# Reading a Binder Interface on an ArnR1-like Winged Helix Domain, Replacement by Replacement

The target is an ArnR1-like winged helix-turn-helix domain-containing protein from Archaea; folds of this family commonly bind DNA. The binder is a 67-residue minibinder that meets the target through two helices, called helix 1 and helix 2 below.

Everything here is computed: a structure prediction model supplies both the poses and the verdicts, and no assay has tested any of them.

Target sequence: MLYKKKHDKVPYRSYNDLKRLVLYALMKLVKKAKGSCVTFTSKKIAITAGLPVQPILLTVIRDILDGLCDNKLILRYSKSSHGIKYMIVSTSPLWKYLKSLSDFQEVEVYKIEKIGEVAISTK

Starting binder sequence: DNEFERLFEELQKIFVRIFDRLKREVEASGLSSREKRRIIKRIAIILFKKYGIMNSILEALEAAQQQ

The two are predicted to dock like this:
Amino acid sequence: MLYKKKHDKVPYRSYNDLKRLVLYALMKLVKKAKGSCVTFTSKKIAITAGLPVQPILLTVIRDILDGLCDNKLILRYSKSSHGIKYMIVSTSPLWKYLKSLSDFQEVEVYKIEKIGEVAISTK
Amino acid sequence: DNEFERLFEELQKIFVRIFDRLKREVEASGLSSREKRRIIKRIAIILFKKYGIMNSILEALEAAQQQ
């Protein structure tokens, strides 16, 4: 299924589209969290975002998550034969930003990039 | 209308098929598991970015046809 038409269930069409969907899925996980951290895999992200679980998508999602790790916004928690499990903690600037969004706000990719720049430069 | 939707579907199928073939070739190589994962990741990113460019072209053609 691709396409479509409309936007509540937008198929991905570009790398930036996929980045936005990954961050939106992460927001859902953070808002549902009862504790100070959340763990997840690329598969959990895909399912939460409503994306098909396809090898090429999981590979691209892992790349996006690795970029967030490089910017110190999330962590690699563990690695197994089933892949990398990532973690975001409540002290992360990304957690705080995602937690602050209302139900009607969209995640803005450029703000995430800016948050990552500040996080790196202060360390 | 439906024609552009079919073109988008076909483009997606082509990209999935190309990735699956290249992944199989890399997995059949004598490279280490770390190298295989690194190459497969790079292939996925390259293909996905080209897919986005082709989608942008299709969207532009679709918009022009509706004028």

The target site mixes greasy residues (L18, P55, I56, L57, V60) with charged ones: basic K6, K9, R13 and R62, acidic D63 and D66. Each variant below is compared with the template, meaning the best design so far. Replacements are carried forward only when a variant becomes the new template.

## 1. E to D at position 9, L to T at position 58

Problem: Some binder residues sit near an interface without touching it. E9 on helix 1 and L58 on helix 2 both lack a steady target contact in the template. Say whether E to D at position 9 with L to T at position 58 raises predicted binding.

Solution: It doesn't; the model expects weaker binding, by a plain margin. The variant's placement on the target is too uncertain to read new contacts from. The old contacts don't explain the loss either, since neither residue had any. One possibility is that trading greasy L58 for polar T disturbs the binder itself. The template stays.

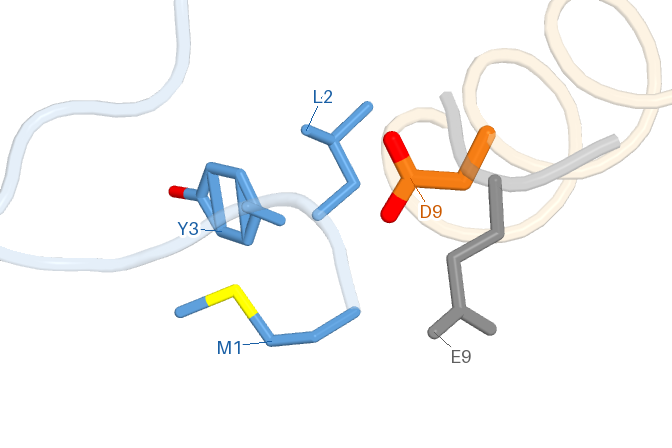
E9D, with the old side chain in gray, the new one in orange and target residues M1, L2 and Y3 in blue; the variant is laid onto the earlier design's pose. Each close-up shows one of several predicted models, with close polar atoms joined by dashes; some don't hold up in repeat predictions, and the text doesn't count them.

## 2. E to W at position 5, R to A at position 37, I to T at position 45

Problem: Helix 2 has a charge conflict: binder R37 lies near target K79, and both are positive. Nearby, binder I45 rests against target D63, while E5 on helix 1 has no steady partner. Does the variant with E to W at position 5, R to A at position 37 and I to T at position 45 enhance binding of the binder to the target?

Solution: No, it is predicted to reduce binding, and by a lot. The model finds no placement it trusts. Alanine does remove the repulsion at 37, so the harm probably comes from elsewhere, perhaps from the smaller, more polar T at 45 or the bulky W at 5. The three can't be separated. The template stays.

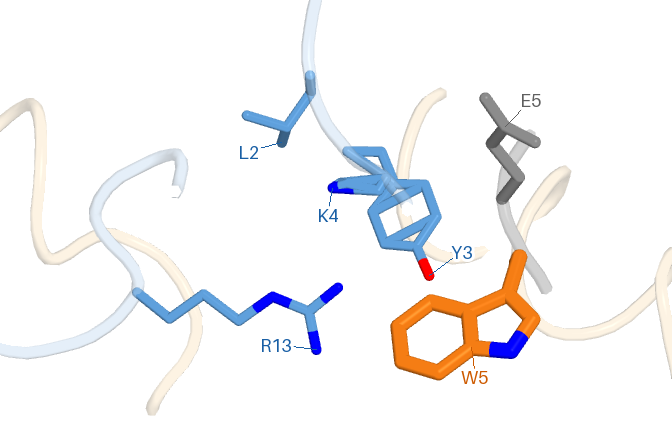
E5W, laid onto the earlier design's pose, with target residues L2, Y3, K4 and R13.

## 3. Y to D at position 51, E to D at position 59

Problem: The end of helix 2 faces a polar, basic patch. Binder Y51 lies against target Y12, and binder E59 forms a salt bridge with target R13. Do Y to D at position 51 and E to D at position 59 weaken or strengthen binding to the target?

Solution: They weaken it, by a large predicted margin, and the pose becomes unreliable. D at 59 keeps the negative charge but is shorter, while D at 51 gives up an aromatic ring altogether. Losing the ring's contact with Y12 is a reasonable suspect, though the pair was only tried together. The template stays.

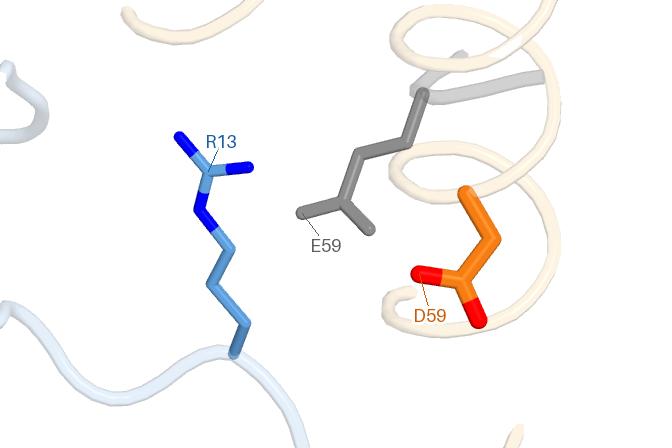
E59D, laid onto the earlier design's pose, with target residue R13.

## 4. L to M at position 47, N to D at position 55

Problem: Binder N55 on helix 2 sits against target R13, where a negative charge looks attractive on paper. Binder L47, in the middle of the same helix, only grazes target I56. What's the effect of L to M at position 47 with N to D at position 55 on predicted binding to the target?

Solution: Negative, by a plain margin. The variant has no dependable pose, so its contacts can't show whether D55 ever meets R13. Charge matching alone would have suggested the opposite result, and the contacts don't explain it. The template stays.

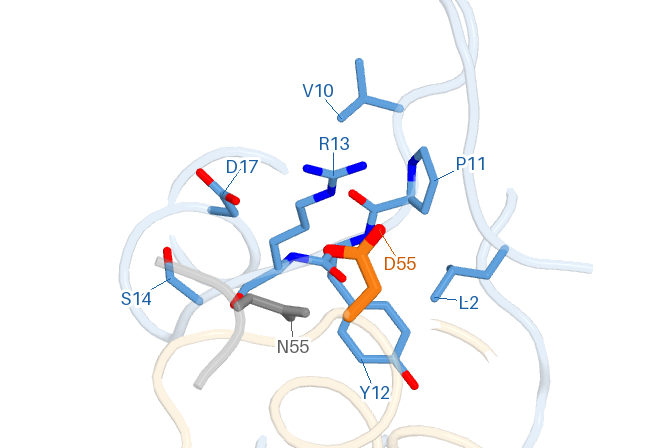
N55D, laid onto the earlier design's pose, with target residues L2, V10, P11, Y12, R13, S14 and D17.

## 5. F to L at position 19, E to K at position 59

Problem: Binder F19 on helix 1 covers target P55 and I56, a small greasy patch. At the far end of helix 2, binder E59 pairs with target R13. Say whether F to L at position 19 with E to K at position 59 raises binding.

Solution: It doesn't; it is predicted to lower it, plainly. Both replacements give something up: L is smaller than F and lacks its ring, and K puts a positive charge where the partner is also positive. Either could account for the drop, and the model's placement is too unsure to choose between them. The template stays.

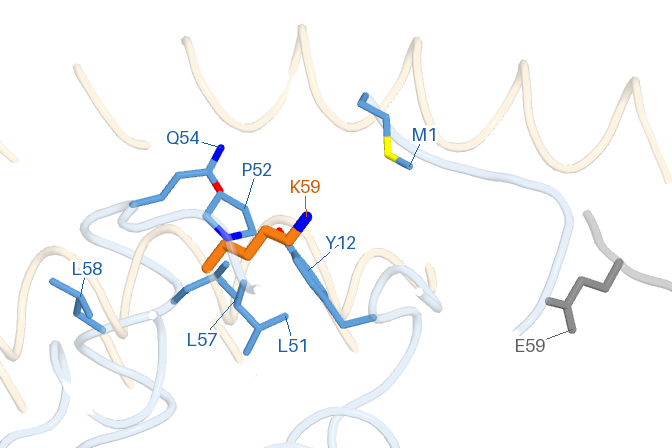
E59K, laid onto the earlier design's pose, with target residues M1, Y12, L51, P52, Q54, L57 and L58.

## 6. V to N at position 16, G to I at position 52, E to N at position 59

Problem: G52 on helix 2 has no side chain to offer, yet it lies beside target R13. V16 on helix 1 lightly meets target Q54, and E59 holds its salt bridge with R13. Does the variant with V to N at position 16, G to I at position 52 and E to N at position 59 enhance binding of the binder to the target?

Solution: Yes, it is predicted to enhance binding, and by a large margin. I52 now rests on target Y12, R13 and S14. N16 reaches lightly to Q54, P55 and I56, and N59 swaps the salt bridge for a hydrogen bond to target H7. There are costs: Q12, Y51 and N55 lose contacts with Y12 or R13. The new surface at 52 plausibly helps pay for them, but the three replacements arrive together and none can claim the gain. This variant becomes the template.

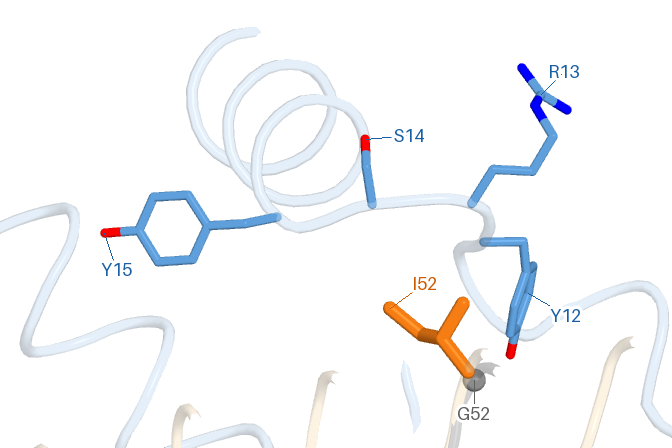
G52I, with the old binder laid onto the new pose, and target residues Y12, R13, S14 and Y15.

## 7. F to E at position 8, F to H at position 48

Problem: Binder F48 on helix 2 sits in the greasy heart of the site, against target S14, Y15, L18, L57 and V60. Binder F8 on helix 1 covers target H7. Do F to E at position 8 and F to H at position 48 weaken or strengthen binding to the target?

Solution: They weaken it, with a large predicted loss. H48 gains a hydrogen bond to the backbone of R13 but keeps only L18 and V60 from its greasy neighbors. E8 merely brushes K9, and I45 loses V60. A polar ring is probably a poor fit for a pocket this nonpolar, though E8 may share the blame. The template stays.

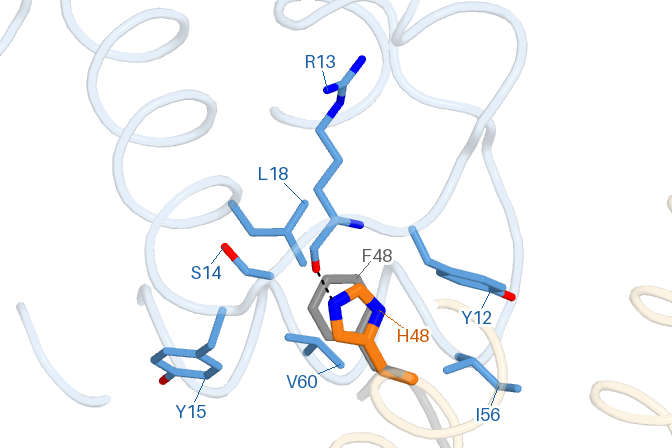
F48H, with target residues Y12, R13, S14, Y15, L18, I56 and V60.

## 8. Q to V at position 12, K to L at position 50, E to K at position 62

Problem: These three positions lie at the interface's edges. Binder Q12 on helix 1 touches target Q54, E62 near the end of helix 2 grazes target H7, and K50 touches nothing steadily. What's the effect of Q to V at position 12, K to L at position 50 and E to K at position 62 on predicted binding?

Solution: Neutral. V12 keeps only a light touch on Q54, L50 still has no partner, and K62 loses H7. N16 gains contacts with P55 and the backbone of I56, while I45 loses V60. Small gains and losses may simply cancel. The template stays.

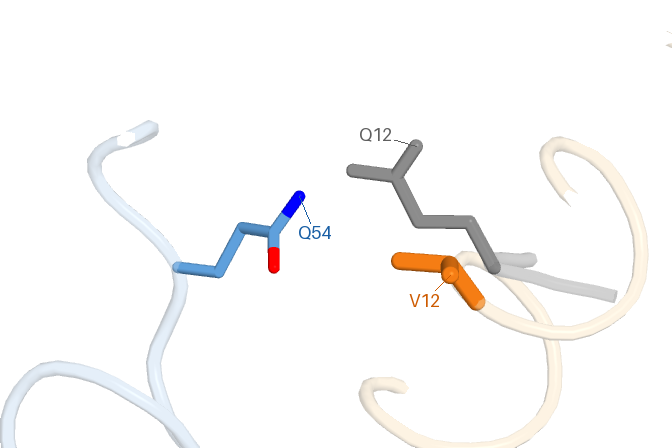
Q12V, with target residue Q54.

## 9. E to D at position 5, E to D at position 9, D to L at position 20

Problem: D20 on helix 1 is a charged residue with no steady partner, close to the greasy P55 patch. Upstream, E5 lightly meets target K6 and E9 contacts nothing. Say whether E to D at positions 5 and 9 with D to L at position 20 raises binding.

Solution: It does, by a plain predicted margin. L20 now lies on target P55, and N16 holds P55 and I56 more firmly, with a hydrogen bond to the backbone of I56. D5 ends up near target D8, a like-charge neighbor, and D9 still contacts nothing. Greasy meeting greasy at 20 is the likeliest reason, but the three replacements aren't tested apart. This variant becomes the template.

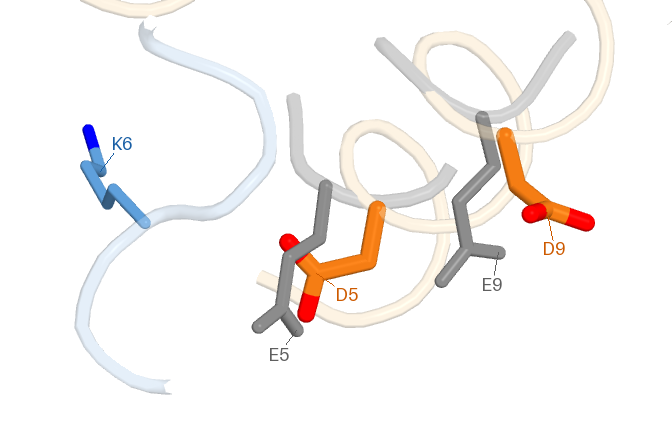
E5D and E9D, with target residue K6.

## 10. R to Q at position 37, I to H at position 40

Problem: The clash between binder R37 and target K79 is still there. Next to it on helix 2, I40 lightly touches target T59. Does the variant with R to Q at position 37 and I to H at position 40 enhance binding of the binder to the target?

Solution: No, it is predicted to reduce binding, by a plain margin. Q37 escapes the repulsion but finds no partner, and H40 touches T59 no better than I40 did. The contacts barely change, so they don't explain the drop. The template stays.

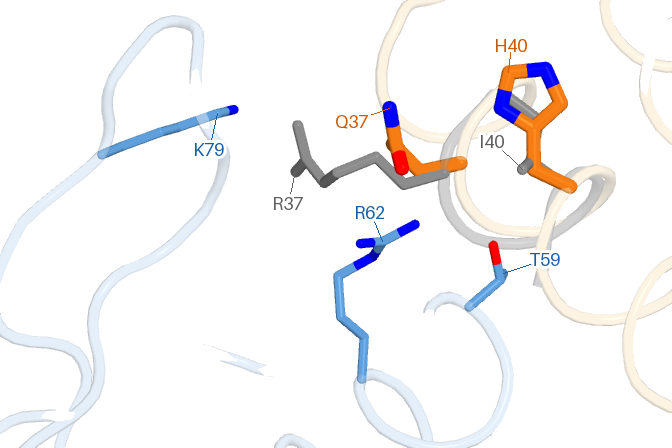
R37Q and I40H, with target residues T59, R62 and K79.

## 11. F to Y at position 19, A to L at position 44, E to R at position 62

Problem: Binder A44 on helix 2 is a small residue resting on target T59, with F19 from helix 1 touching T59, P55 and I56. At the edge, binder E62 sits near the like-charged target D8. Do F to Y at position 19, A to L at position 44 and E to R at position 62 weaken or strengthen binding to the target?

Solution: They weaken it, by a large predicted margin, and the binder shifts on its target. Y19 keeps only T59, L44 moves to V60 and D63, and R62 lightly meets H7 and D8. N16 loses its hydrogen bond to I56, L20 loses P55 and K41 loses D63. The bulkier L at 44 may force the shift, but that can't be separated from the other two. The template stays.

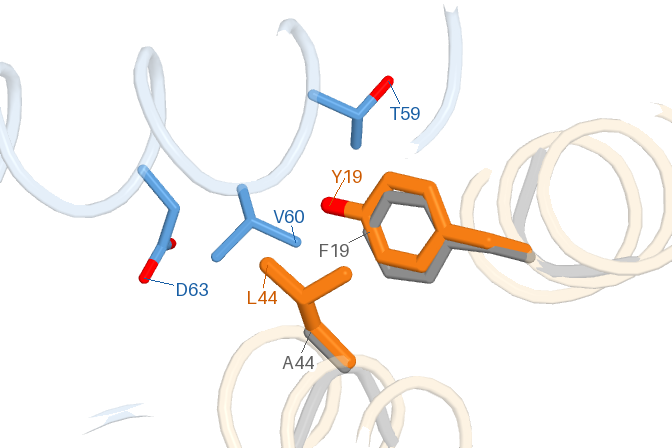
A44L and F19Y, with the old binder laid onto the new pose, and target residues T59, V60 and D63.

## 12. I to F at position 45, N to P at position 59

Problem: Binder I45 on helix 2 fits among target Y15, V60 and D63, which might seem to leave room for a larger greasy residue. Binder N59 grazes target D8 and K9. What's the effect of I to F at position 45 with N to P at position 59 on predicted binding?

Solution: Negative, and strongly so. F45 keeps all three neighbors, yet K41 loses its salt bridge with D66 and F48 loses S14. P59 touches nothing steadily. Proline generally disrupts helices, so it is a fair suspect, as is the extra bulk at 45. The template stays.

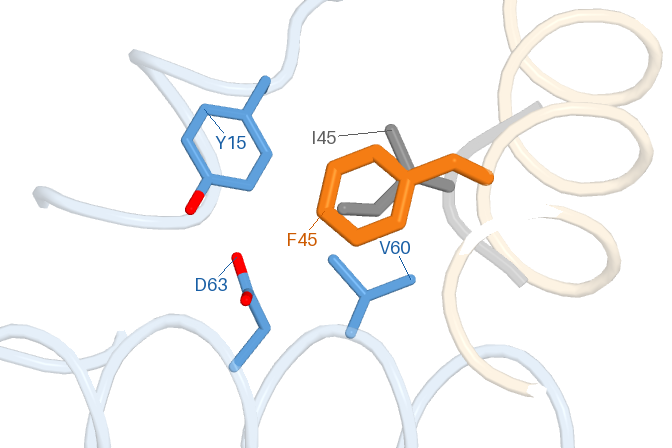
I45F, with target residues Y15, V60 and D63.

## 13. Q to L at position 12, F to V at position 19

Problem: Two helix 1 residues face the target's P55 region: Q12 against Q54, and F19 against P55, I56 and T59. Say whether Q to L at position 12 with F to V at position 19 raises binding.

Solution: It doesn't; it is predicted to lower it, by a wide margin, and no trustworthy pose emerges. V is much smaller than F and has no ring, so it probably covers the patch less well. L12 came along too, so the blame isn't settled. The template stays.

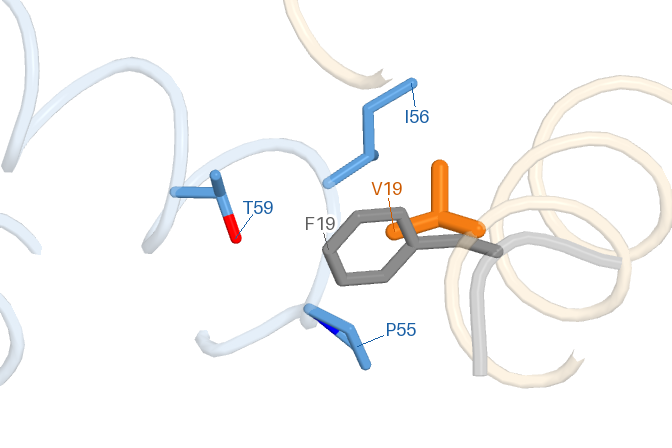
F19V, with target residues P55, I56 and T59.

## 14. N to Y at position 16, F to W at position 19, F to M at position 48

Problem: Three well-connected binder residues change here. N16 hydrogen-bonds to the backbone of target I56, F19 covers P55, I56 and T59, and F48 fills the pocket around L18, L57 and V60. Does the variant with N to Y at position 16, F to W at position 19 and F to M at position 48 enhance binding of the binder to the target?

Solution: No, it is predicted to reduce binding, with a large loss and no reliable pose. The replacements are all fairly large, so lost size alone is not the issue. A poorer fit at one or more of these crowded positions is plausible, but the variant can't say which. The template stays.

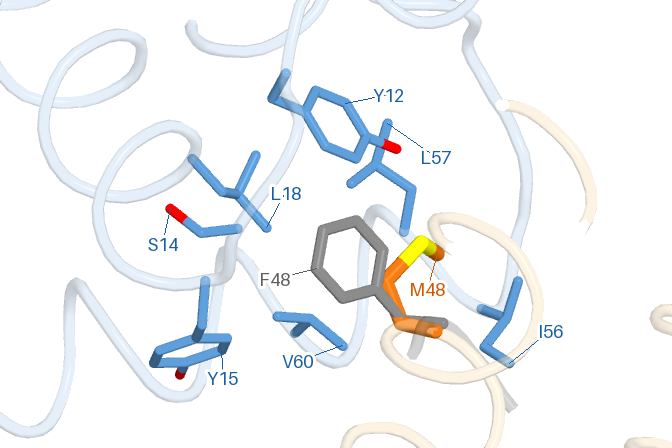
F48M, with target residues Y12, S14, Y15, L18, I56, L57 and V60.

## 15. Q to V at position 12, R to D at position 37

Problem: Binder R37 faces a mixed neighborhood: basic K79 and R62, but also acidic D66. A negative residue there could find a partner or a new conflict. Do Q to V at position 12 and R to D at position 37 weaken or strengthen binding to the target?

Solution: They strengthen it, by a plain predicted margin. D37 forms a salt bridge with target R62, although D66 is a like-charged neighbor. Binder K41 now also lies against R62, despite their matching charges. V12 touches Q54 only lightly. The new salt bridge is the likeliest reason, especially as V12 also appeared in a variant with flat binding, though the pair isn't split here. This variant becomes the template.

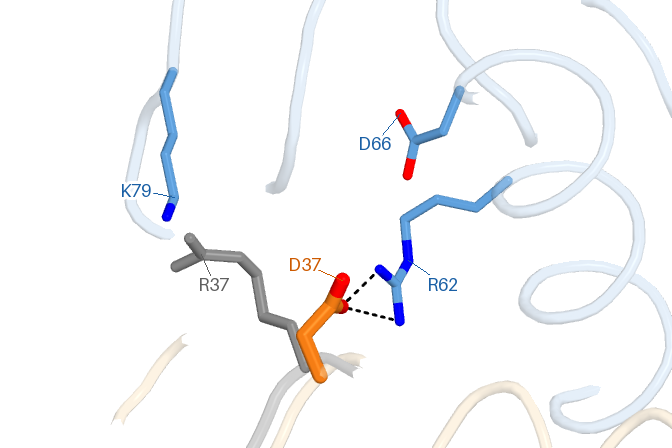
R37D, with target residues R62, D66 and K79.

## 16. D to P at position 1, I to R at position 39, E to K at position 62

Problem: The end of helix 2 passes near target D8, so a positive residue at 62 has a possible partner. Binder D1, in a loop, and I39, on helix 2, touch nothing steadily. What's the effect of D to P at position 1, I to R at position 39 and E to K at position 62 on predicted binding?

Solution: Neutral. K62 does form a salt bridge with D8, and F8 gains contacts with H7 and D8, but D5 also lands near like-charged D8. Salt bridges at an exposed edge often add little, which may be why the score of gains and losses comes out even. The template stays.

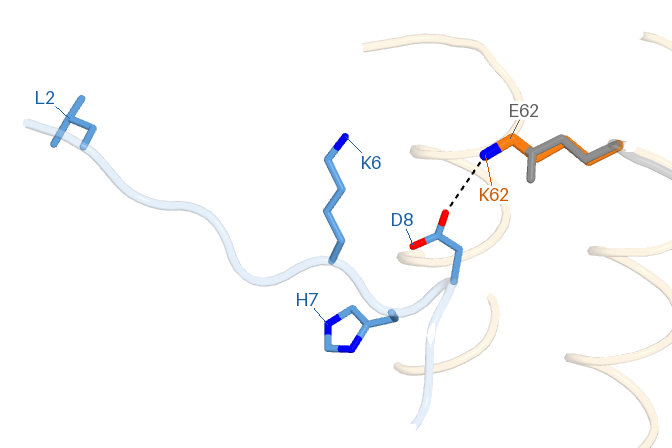
E62K, with target residues L2, K6, H7 and D8.

## The final design

The best design overall is the variant from section 15, with a large predicted improvement over the start and a confidently modelled interface. It carries D5, D9, V12, N16, L20, D37, I52 and N59.

Final binder sequence: DNEFDRLFDELVKIFNRIFLRLKREVEASGLSSREKDRIIKRIAIILFKKYIIMNSILNALEAAQQQ

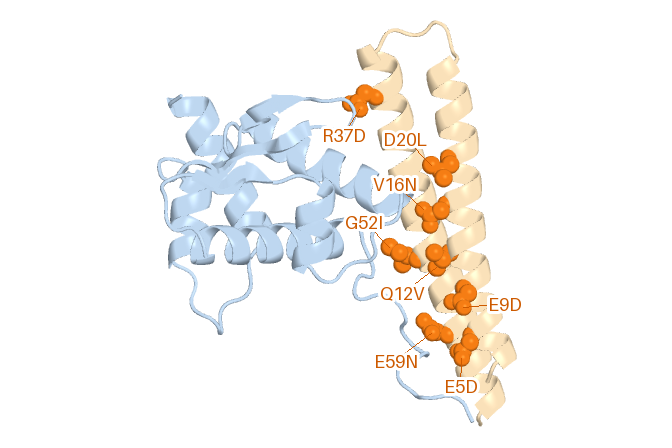
The whole final complex, with the target in pale blue, the binder in pale orange and the side chains that differ from the start as orange spheres.

## What this target wants from a binder

The predictions favor a greasy center with matched polar contacts around it. At binder position 48, F fills the pocket formed by Y12, S14, L18, L57 and V60; both H and M appear only in variants with large losses. At 19, F suits P55, I56 and T59, and L, V, Y and W all sit in losing variants. Each had companions, so this is a consistent pattern, not proof.

Around that center, the predictions favor I at 45 over T or F, and small A at 44 over L, again with companions present. I at 52 and L at 20 add nonpolar contact with the Y12 to S14 stretch and with P55, and both arrived in improved variants. N at 16 offers a side-chain hydrogen bond to the backbone of I56.

Charge needs a partner. At 37, D can pair with target R62, while the neutral A and Q came in losing variants. K41 pairs with D66 and is best left alone. At 59, N appears in the improved design, while D, K and P appear in weaker ones. Position 62 tolerates K, but its salt bridge with D8 brings no predicted gain.

What to avoid, then, is polar residues in the F48 pocket, changes to F19, extra bulk at 44 or 45, and trust in charge matching alone: N to D at 55, beside R13, came with a loss that the contacts never explain.